Client: What are the target and the starting design, and how do they sit together?

Consultant: The target is a putative HxlR family transcriptional regulator from Actinomycetes, or possibly one domain of it, and the binder is a 69-residue minibinder. All structures and binding outcomes here are computer predictions, not measurements.

Target: MQYTGVMTRAEDRSTRDSDIDAALEDPALEADVFARDCGSREVLQDVTSRWGLLALGALYDGDLRFSALRRRVQGVSERMLSVTLQTLERDGFVNRAVLQSIPPKVEYSLTDLGREVAQSLVAVIELVEGRLSDVEQARERYDSR

Starting binder: ELNYTLEEYLDKMEAYLDKEEAYLKENGEATEKNMAKLARIRAFLKEVRENPEDYDLQEVVFILSDMVD

This is the structural model for those sequences.
Amino acid sequence: MQYTGVMTRAEDRSTRDSDIDAALEDPALEADVFARDCGSREVLQDVTSRWGLLALGALYDGDLRFSALRRRVQGVSERMLSVTLQTLERDGFVNRAVLQSIPPKVEYSLTDLGREVAQSLVAVIELVEGRLSDVEQARERYDSR
Amino acid sequence: ELNYTLEEYLDKMEAYLDKEEAYLKENGEATEKNMAKLARIRAFLKEVRENPEDYDLQEVVFILSDMVD
């Protein structure tokens, strides 16, 4: 369903070969996560990725050094967590603070915007954790077909 | 932001690692785990020194902070 706030732009999307460039510059398209190449979809993918969601959730409880964050997000490699944190920093959700240079001591924290995002993600995490038995029952019913 | 060139920072990190290694050996803490950690850090410093165009100082600091933790 096309939304109403920028309705007029959505209905003009039936035009042609230059539409990819025009679509990428359309502010209404940038705010529509259901459009393939919108900016909002890219950011949503960053925060809902396997490691992005968990990193933001872990930082919601407080600032963490990298090793502490890696311990909280079990299963992530050092490289994947580093890439994830760089992406979240680029998106404006995470800060890095250099507390000491030799040896280096770096702390990660949420920005104000990152905290708003993480709050919603934590709600999803908690819901899944609290209803895991319902999911497992549904899977068992599905798998017994 | 840091008051080092990349080369100066690498030199200071190597000096830090030399002191840390000496401390571990002197105190009977040169375990395989601790020495492997130092070796990984030294290998990264060597990589940066051999490929300085691939790194900037801030990136090196952040990567090293992850390794020394």

On binder helix 1, Y9, K12, M13 and Y16 gather around I102 in the target loop running from S101 to P104, and Y9 hydrogen bonds to the backbone of S101. On binder helix 3, V61, F62 and S65 lie against target strands carrying R96, V98 and V106, while S65 and V68 touch the loop at P104. Binder D66 meets target F66 and Y108, and the binder's terminal D69 forms a salt bridge with target R65.

Client: Does V68F leave the binder's predicted affinity intact?

Consultant: Yes, it is intact. Near the end of helix 3, valine rests on target P104, and phenylalanine reaches P103 as well. Aromatic rings often pair well with prolines, but the extra contact brings no clear gain, so the starting design remains the baseline, the best so far.

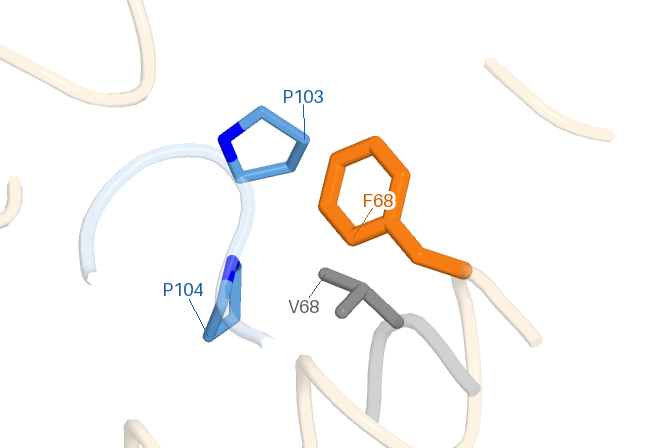
V68F beside target P103 and P104, with the old side chain gray, the new one orange and target residues blue. Throughout, dashed lines are the polar contacts of just the one model drawn; the text goes by what most predictions agree on, which may be fewer bonds.

Client: For the K12E variant, which way does predicted binding move?

Consultant: Neither way. Both side chains lie against target I102 from helix 1. Since reversing the charge matters so little, the contact probably relies on the carbon stem that lysine and glutamate share. The baseline keeps K12.

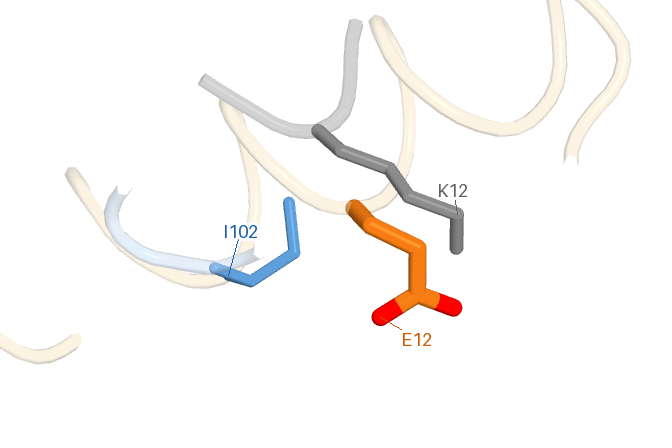
K12E with target I102.

Client: Is the F62Q variant predicted to bind more tightly than the baseline?

Consultant: Yes, more tightly. Phenylalanine in helix 3 leans on target R96 and V98. Glutamine sits against target F66 and Y108 and hydrogen bonds to S82, R96 and Y108, which suggests that this site rewards a polar partner. Binder Q58 also gains a backbone hydrogen bond to target R96, and binder E59 a salt bridge with target R79, while binder V61 leaves target V98. This variant becomes the baseline.

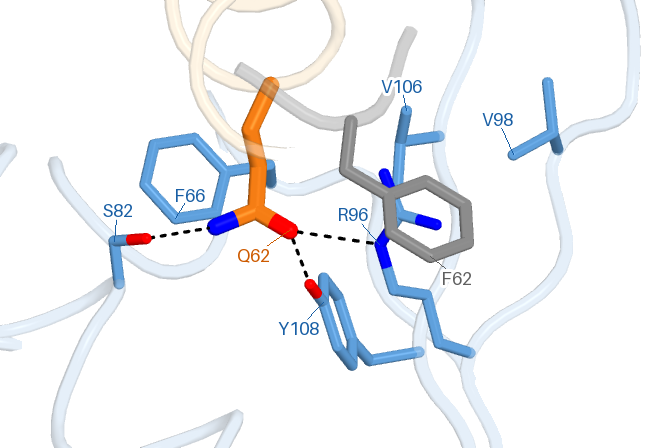
F62Q among target F66, S82, R96, V98 and Y108.

Client: If D69W were made, would predicted binding suffer?

Consultant: Yes, it would. The terminal aspartate pairs with target R65 and hydrogen bonds to target S67. Tryptophan lies against target R65 and K105, with hydrogen bonds involving R65 and the P104 backbone, but these apparently cannot replace the charge pair and the serine contact. D69 stays.

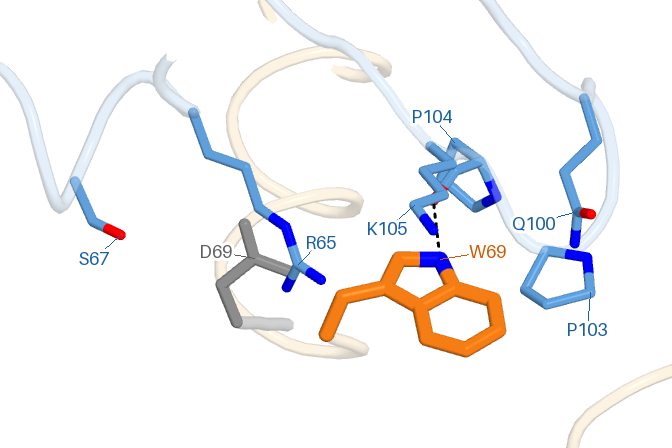
D69W near target R65, S67, P104 and K105.

Client: Is computed affinity preserved with E59I?

Consultant: Yes, it is about the same. This helix 3 position gives up its salt bridge to target R79, and isoleucine only grazes target S82 and Q86. Binder Q58 trades its backbone bond to target R96 for contacts with Q86 and E89, which may offset the loss. The edit is not kept.

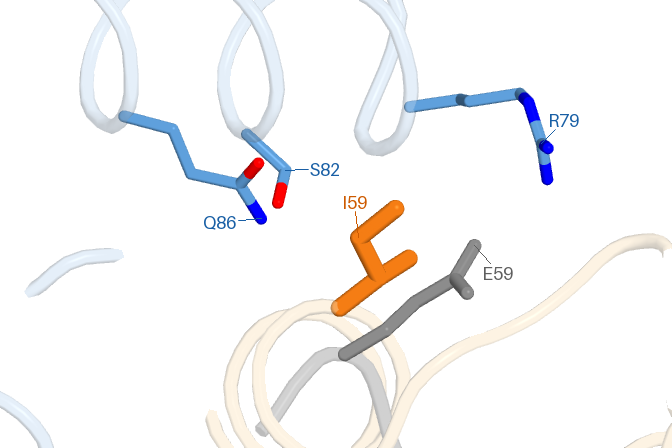
E59I with target R79, S82 and Q86.

Client: In which direction does S65G take modelled binding?

Consultant: Downward. Serine in helix 3 fits against target P104 and V106, which glycine scarcely reaches. The binder shifts its pose, picking up contacts elsewhere but losing those of its L2 with target S101 and its Q58 with target R96. Glycine probably leaves a gap, and it also tends to loosen helices. S65 stays.

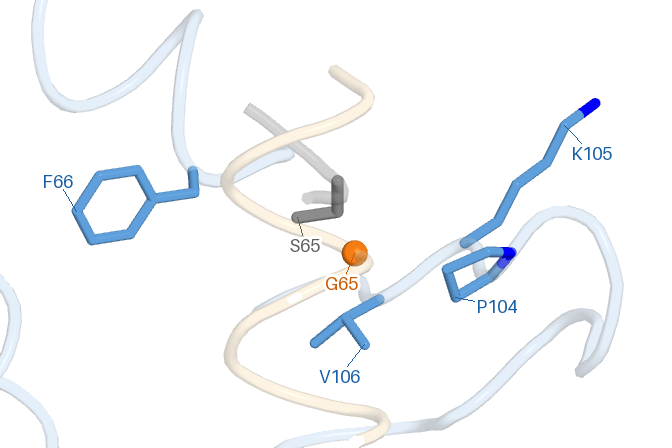
S65G beside target P104 and V106.

Client: Should we expect Y9A to bind more tightly than the baseline?

Consultant: No, it is predicted to bind less tightly. Tyrosine in helix 1 covers target S101 and I102 and hydrogen bonds to the S101 backbone, whereas alanine just brushes I102. Binder M13 slides from target P104 to P103, and binder L2 loses target S101. A methyl group may be too little support for this loop, and the edit is dropped.

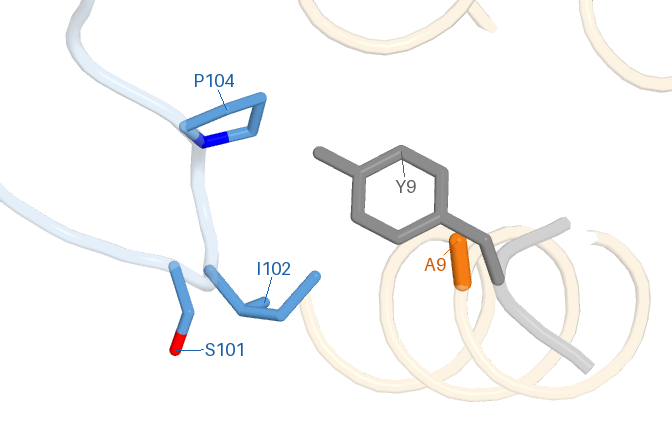
Y9A beside target S101 and I102.

Client: Would V61K hurt predicted binding?

Consultant: Yes, it would. In the baseline, this helix 3 valine only skims target R96, P104 and V106. Lysine makes firmer contact with P104, and binder S65 gains a hydrogen bond to the target V106 backbone, though binder L2 loses target S101. The cost may come from placing a positive charge by nonpolar residues and near target R96. V61 stays.

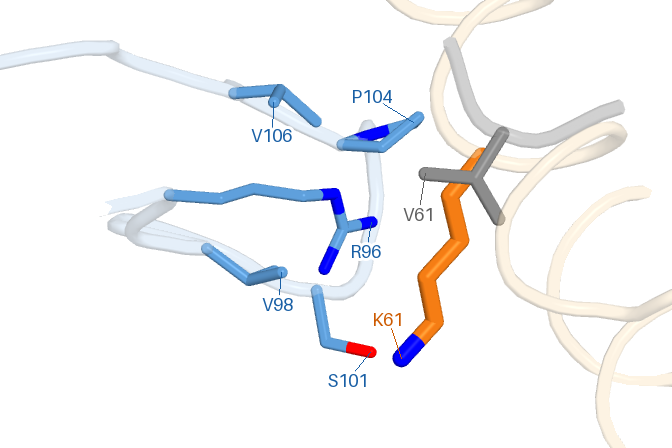
V61K near target R96, P104 and V106.

Client: Does predicted affinity survive E59M unchanged?

Consultant: No, it actually increases. The salt bridge to target R79 goes, but methionine lies against that arginine instead. Binder Q58 makes the same trade as with E59I, and binder Q62 adds a hydrogen bond to target Q86. Isoleucine does not hold R79, so the longer, more flexible methionine plausibly makes the difference. This is the new baseline.

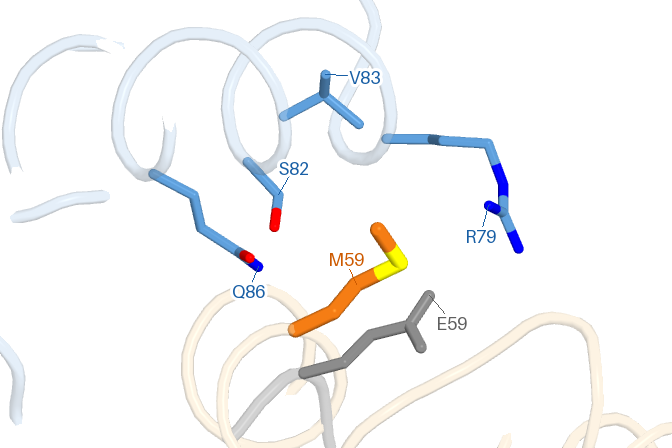
E59M with target R79, S82 and Q86.

Client: What is the predicted direction for I63V?

Consultant: Sharply downward. Both residues touch target E78 from helix 3, and valine is just one carbon smaller. Next door, binder Q62 turns toward target R96, losing its packing with S82 and its hydrogen bond to Q86. Isoleucine may help seat the helix, although the contacts do not fully explain so large a drop. I63 stays.

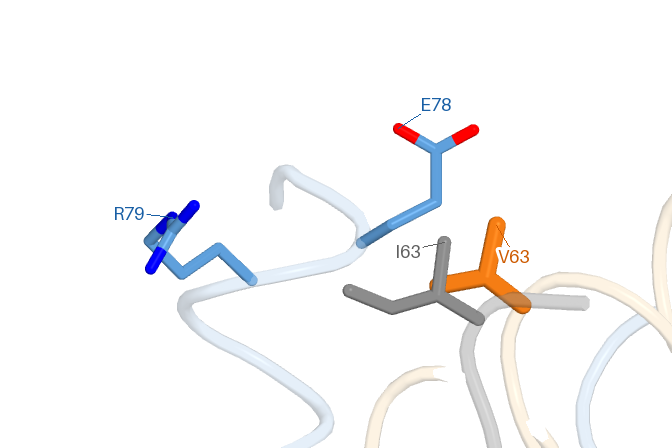
I63V beside target E78 and R79.

Client: With M59 now in place, is D69W predicted to bind more tightly than the baseline?

Consultant: No, far less tightly. Tryptophan again reaches target K105 and the P104 backbone, but this time it loses target R65 altogether, along with S67. Both results suggest that the binder's end is better served by a carboxylate facing that arginine. D69 is retained.

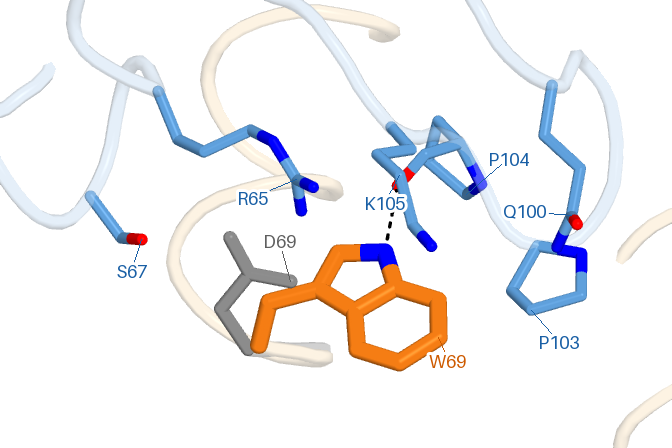
D69W near target R65, S67, P104 and K105.

Client: Would modelled binding suffer with D66K?

Consultant: Yes, severely. In this baseline, the helix 3 aspartate nestles among target F66, S67, R70 and E78, forming a salt bridge with R70 despite the nearby negative charge of E78. Lysine reverses this, pairing with E78 while sitting close to positive R70. It also loses the packing, and binder Q62 loses contacts with target S82 and Q86. One salt bridge seems a poor substitute for another when the fit goes too, so D66 stays.

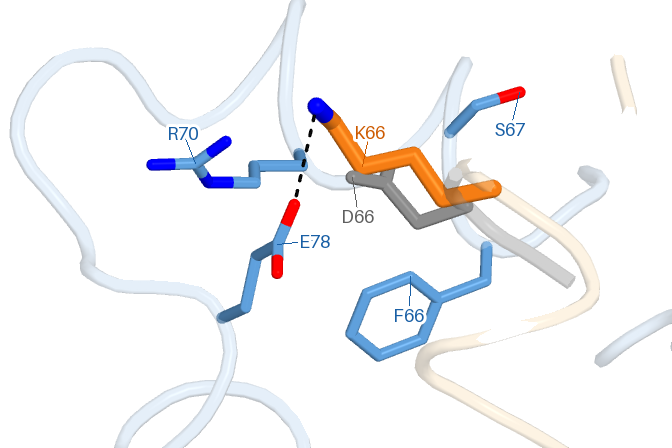
D66K among target F66, S67, R70 and E78.

Client: Does Y16L leave computed affinity intact?

Consultant: No, it drops. Leucine in helix 1 touches target I102 and P103 just as tyrosine does, but binder M13 loses I102 while binder Y4 gains it. The broad ring may cover the loop better, though the contacts alone do not settle that. The baseline keeps Y16.

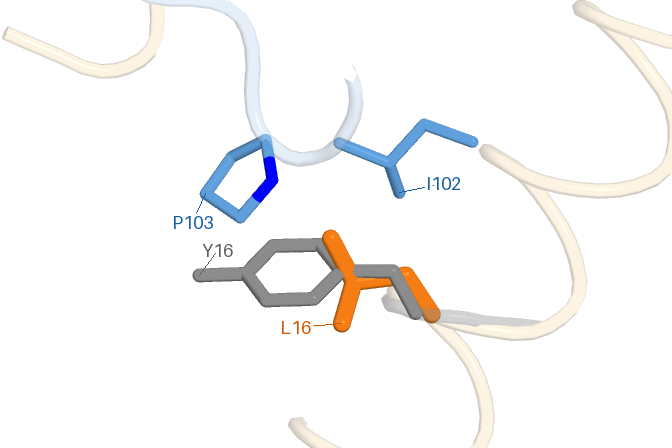
Y16L against target I102 and P103.

Client: Which way does Q62Y move predicted binding?

Consultant: Steeply downward. Tyrosine contacts target F66, S82, Q86, R96 and Y108 and hydrogen bonds to R96, but it forfeits glutamine's hydrogen bonds to S82, Q86 and Y108. Binder Q58 also stops packing against target R96. As with the original phenylalanine, a bulky ring seems ill suited to this polar site. The edit is discarded.

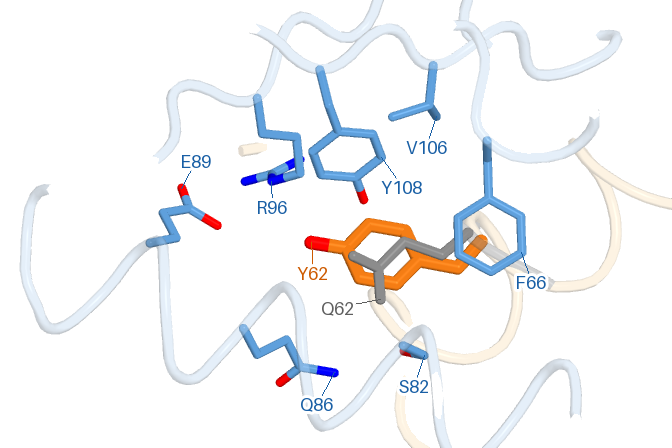
Q62Y among target F66, S82, Q86, R96 and Y108.

Client: Is Q62D expected to bind more tightly than the baseline?

Consultant: Yes, more tightly. Aspartate keeps the packing and the hydrogen bonds to target S82 and Y108, gives up the one to Q86, and forms a salt bridge with R96. Binder D56 now bonds to target Q86, the backbone of binder Q58 regains target R96, and binder M59 reaches target S82. A compact acid appears to satisfy both the hydroxyls and the arginine. This variant becomes the baseline.

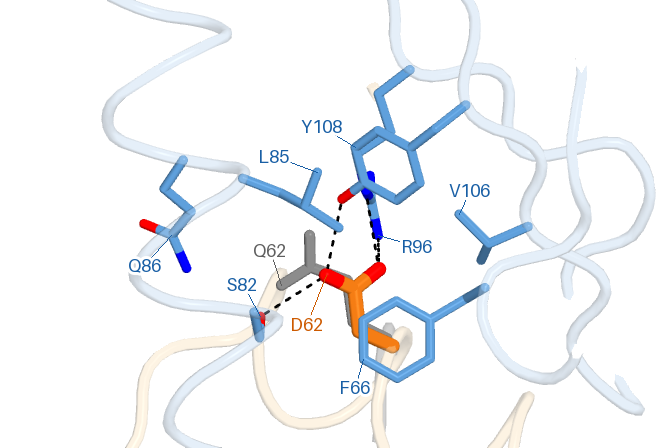
Q62D among target F66, S82, Q86, R96 and Y108.

Client: If Y9V were made, would predicted binding suffer?

Consultant: No, it would hold steady. Valine loses the hydrogen bond to the target S101 backbone and has only a glancing contact with I102, much like alanine earlier. That bond therefore looks dispensable here. The contacts do not explain why valine fares better: its extra bulk or the different baseline could be responsible. Y9 stays.

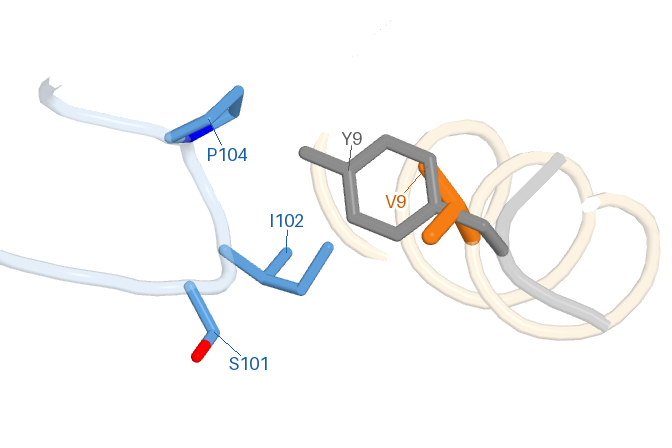
Y9V beside target S101 and I102.

Client: Is modelled affinity intact after Q58H?

Consultant: Yes, about the same. Histidine in helix 3 keeps the packing with target Q86 and R96 and the backbone bond to R96, and swaps a hydrogen bond to E89 for another to R96. Binder D56 loses target Q86 and binder M59 loses target S82. Either polar residue seems to serve, and the baseline keeps Q58.

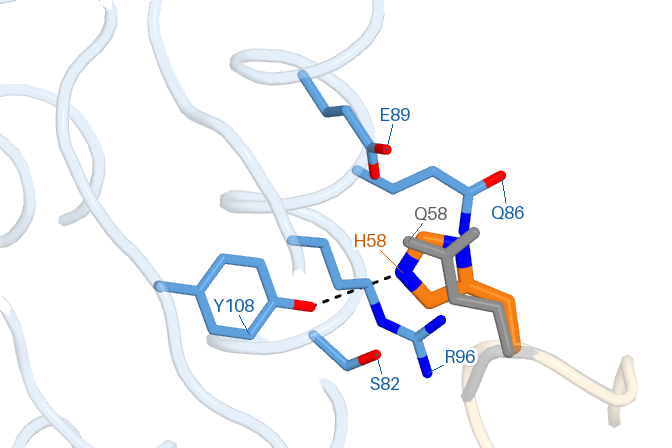
Q58H with target Q86, E89 and R96.

Client: Does Y4L push predicted binding up or down?

Consultant: Neither. In the binder's opening loop, tyrosine only brushes target S101, and leucine makes no lasting contact. There is probably little to lose at this edge of the interface. The edit is not carried forward.

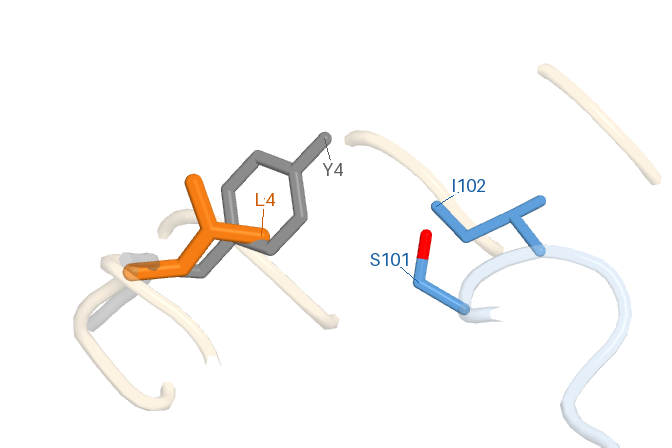
Y4L near target S101 and I102.

Client: Is D56N predicted to bind more tightly than the baseline?

Consultant: No, about as tightly. From the loop before helix 3, either residue hydrogen bonds to target Q86, suggesting that the charge is unnecessary for this neutral partner. Binder L2 gains target V98 while binder M59 loses target S82. The baseline is unchanged.

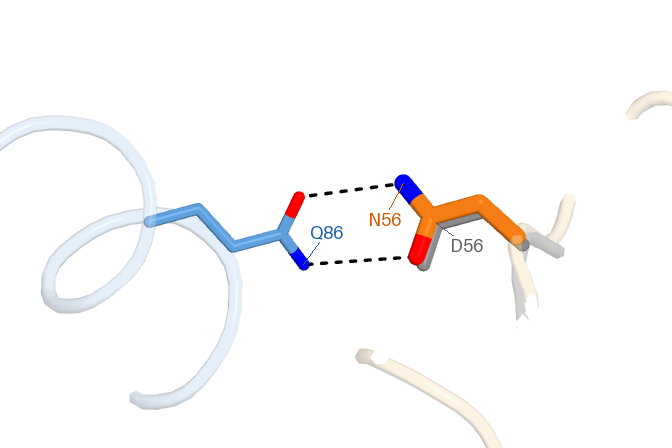
D56N beside target Q86.

Client: Which design comes out best overall?

Consultant: The one carrying E59M and F62D, the latter reached by way of glutamine. It is predicted to bind far better than the starting design, and its interface is modelled with confidence.

Final binder: ELNYTLEEYLDKMEAYLDKEEAYLKENGEATEKNMAKLARIRAFLKEVRENPEDYDLQMVVDILSDMVD

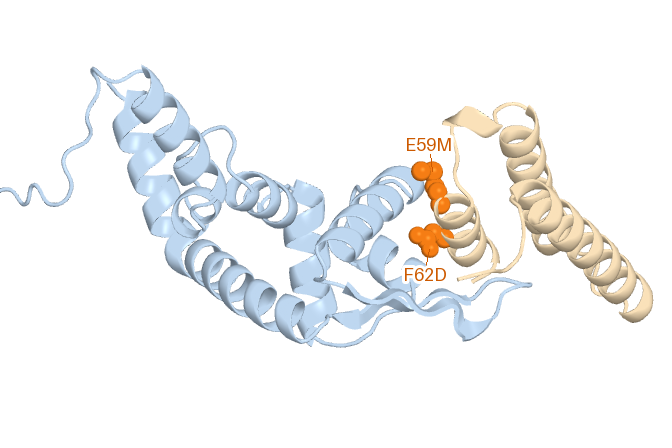
The final complex, with the target pale blue, the binder pale orange and the side chains changed by E59M and F62D as orange spheres.

Client: So what does this target want from a binder?

Consultant: The predictions favor acids on and just beyond helix 3, each facing a target arginine: binder D62 with R96, D66 with R70, and D69 with R65. Position 62 does best with a compact side chain that also bonds to target S82 and Y108. Target R79 differs, since methionine lying against it from binder position 59 outperforms a glutamate salt bridge.

They also favor close packing: binder I63 against target E78, binder S65 against target P104 and V106, and binder Y16 over target I102 and P103, with M13 alongside. Binder positions 4, 12, 56, 58 and 68 tolerate the substitutions tried, and position 9 accepts valine.

The edits to avoid, by these predictions, are aromatic rings at binder position 62, tryptophan at 69, lysine at 61 or 66, and trimming to alanine at 9, leucine at 16, valine at 63 or glycine at 65.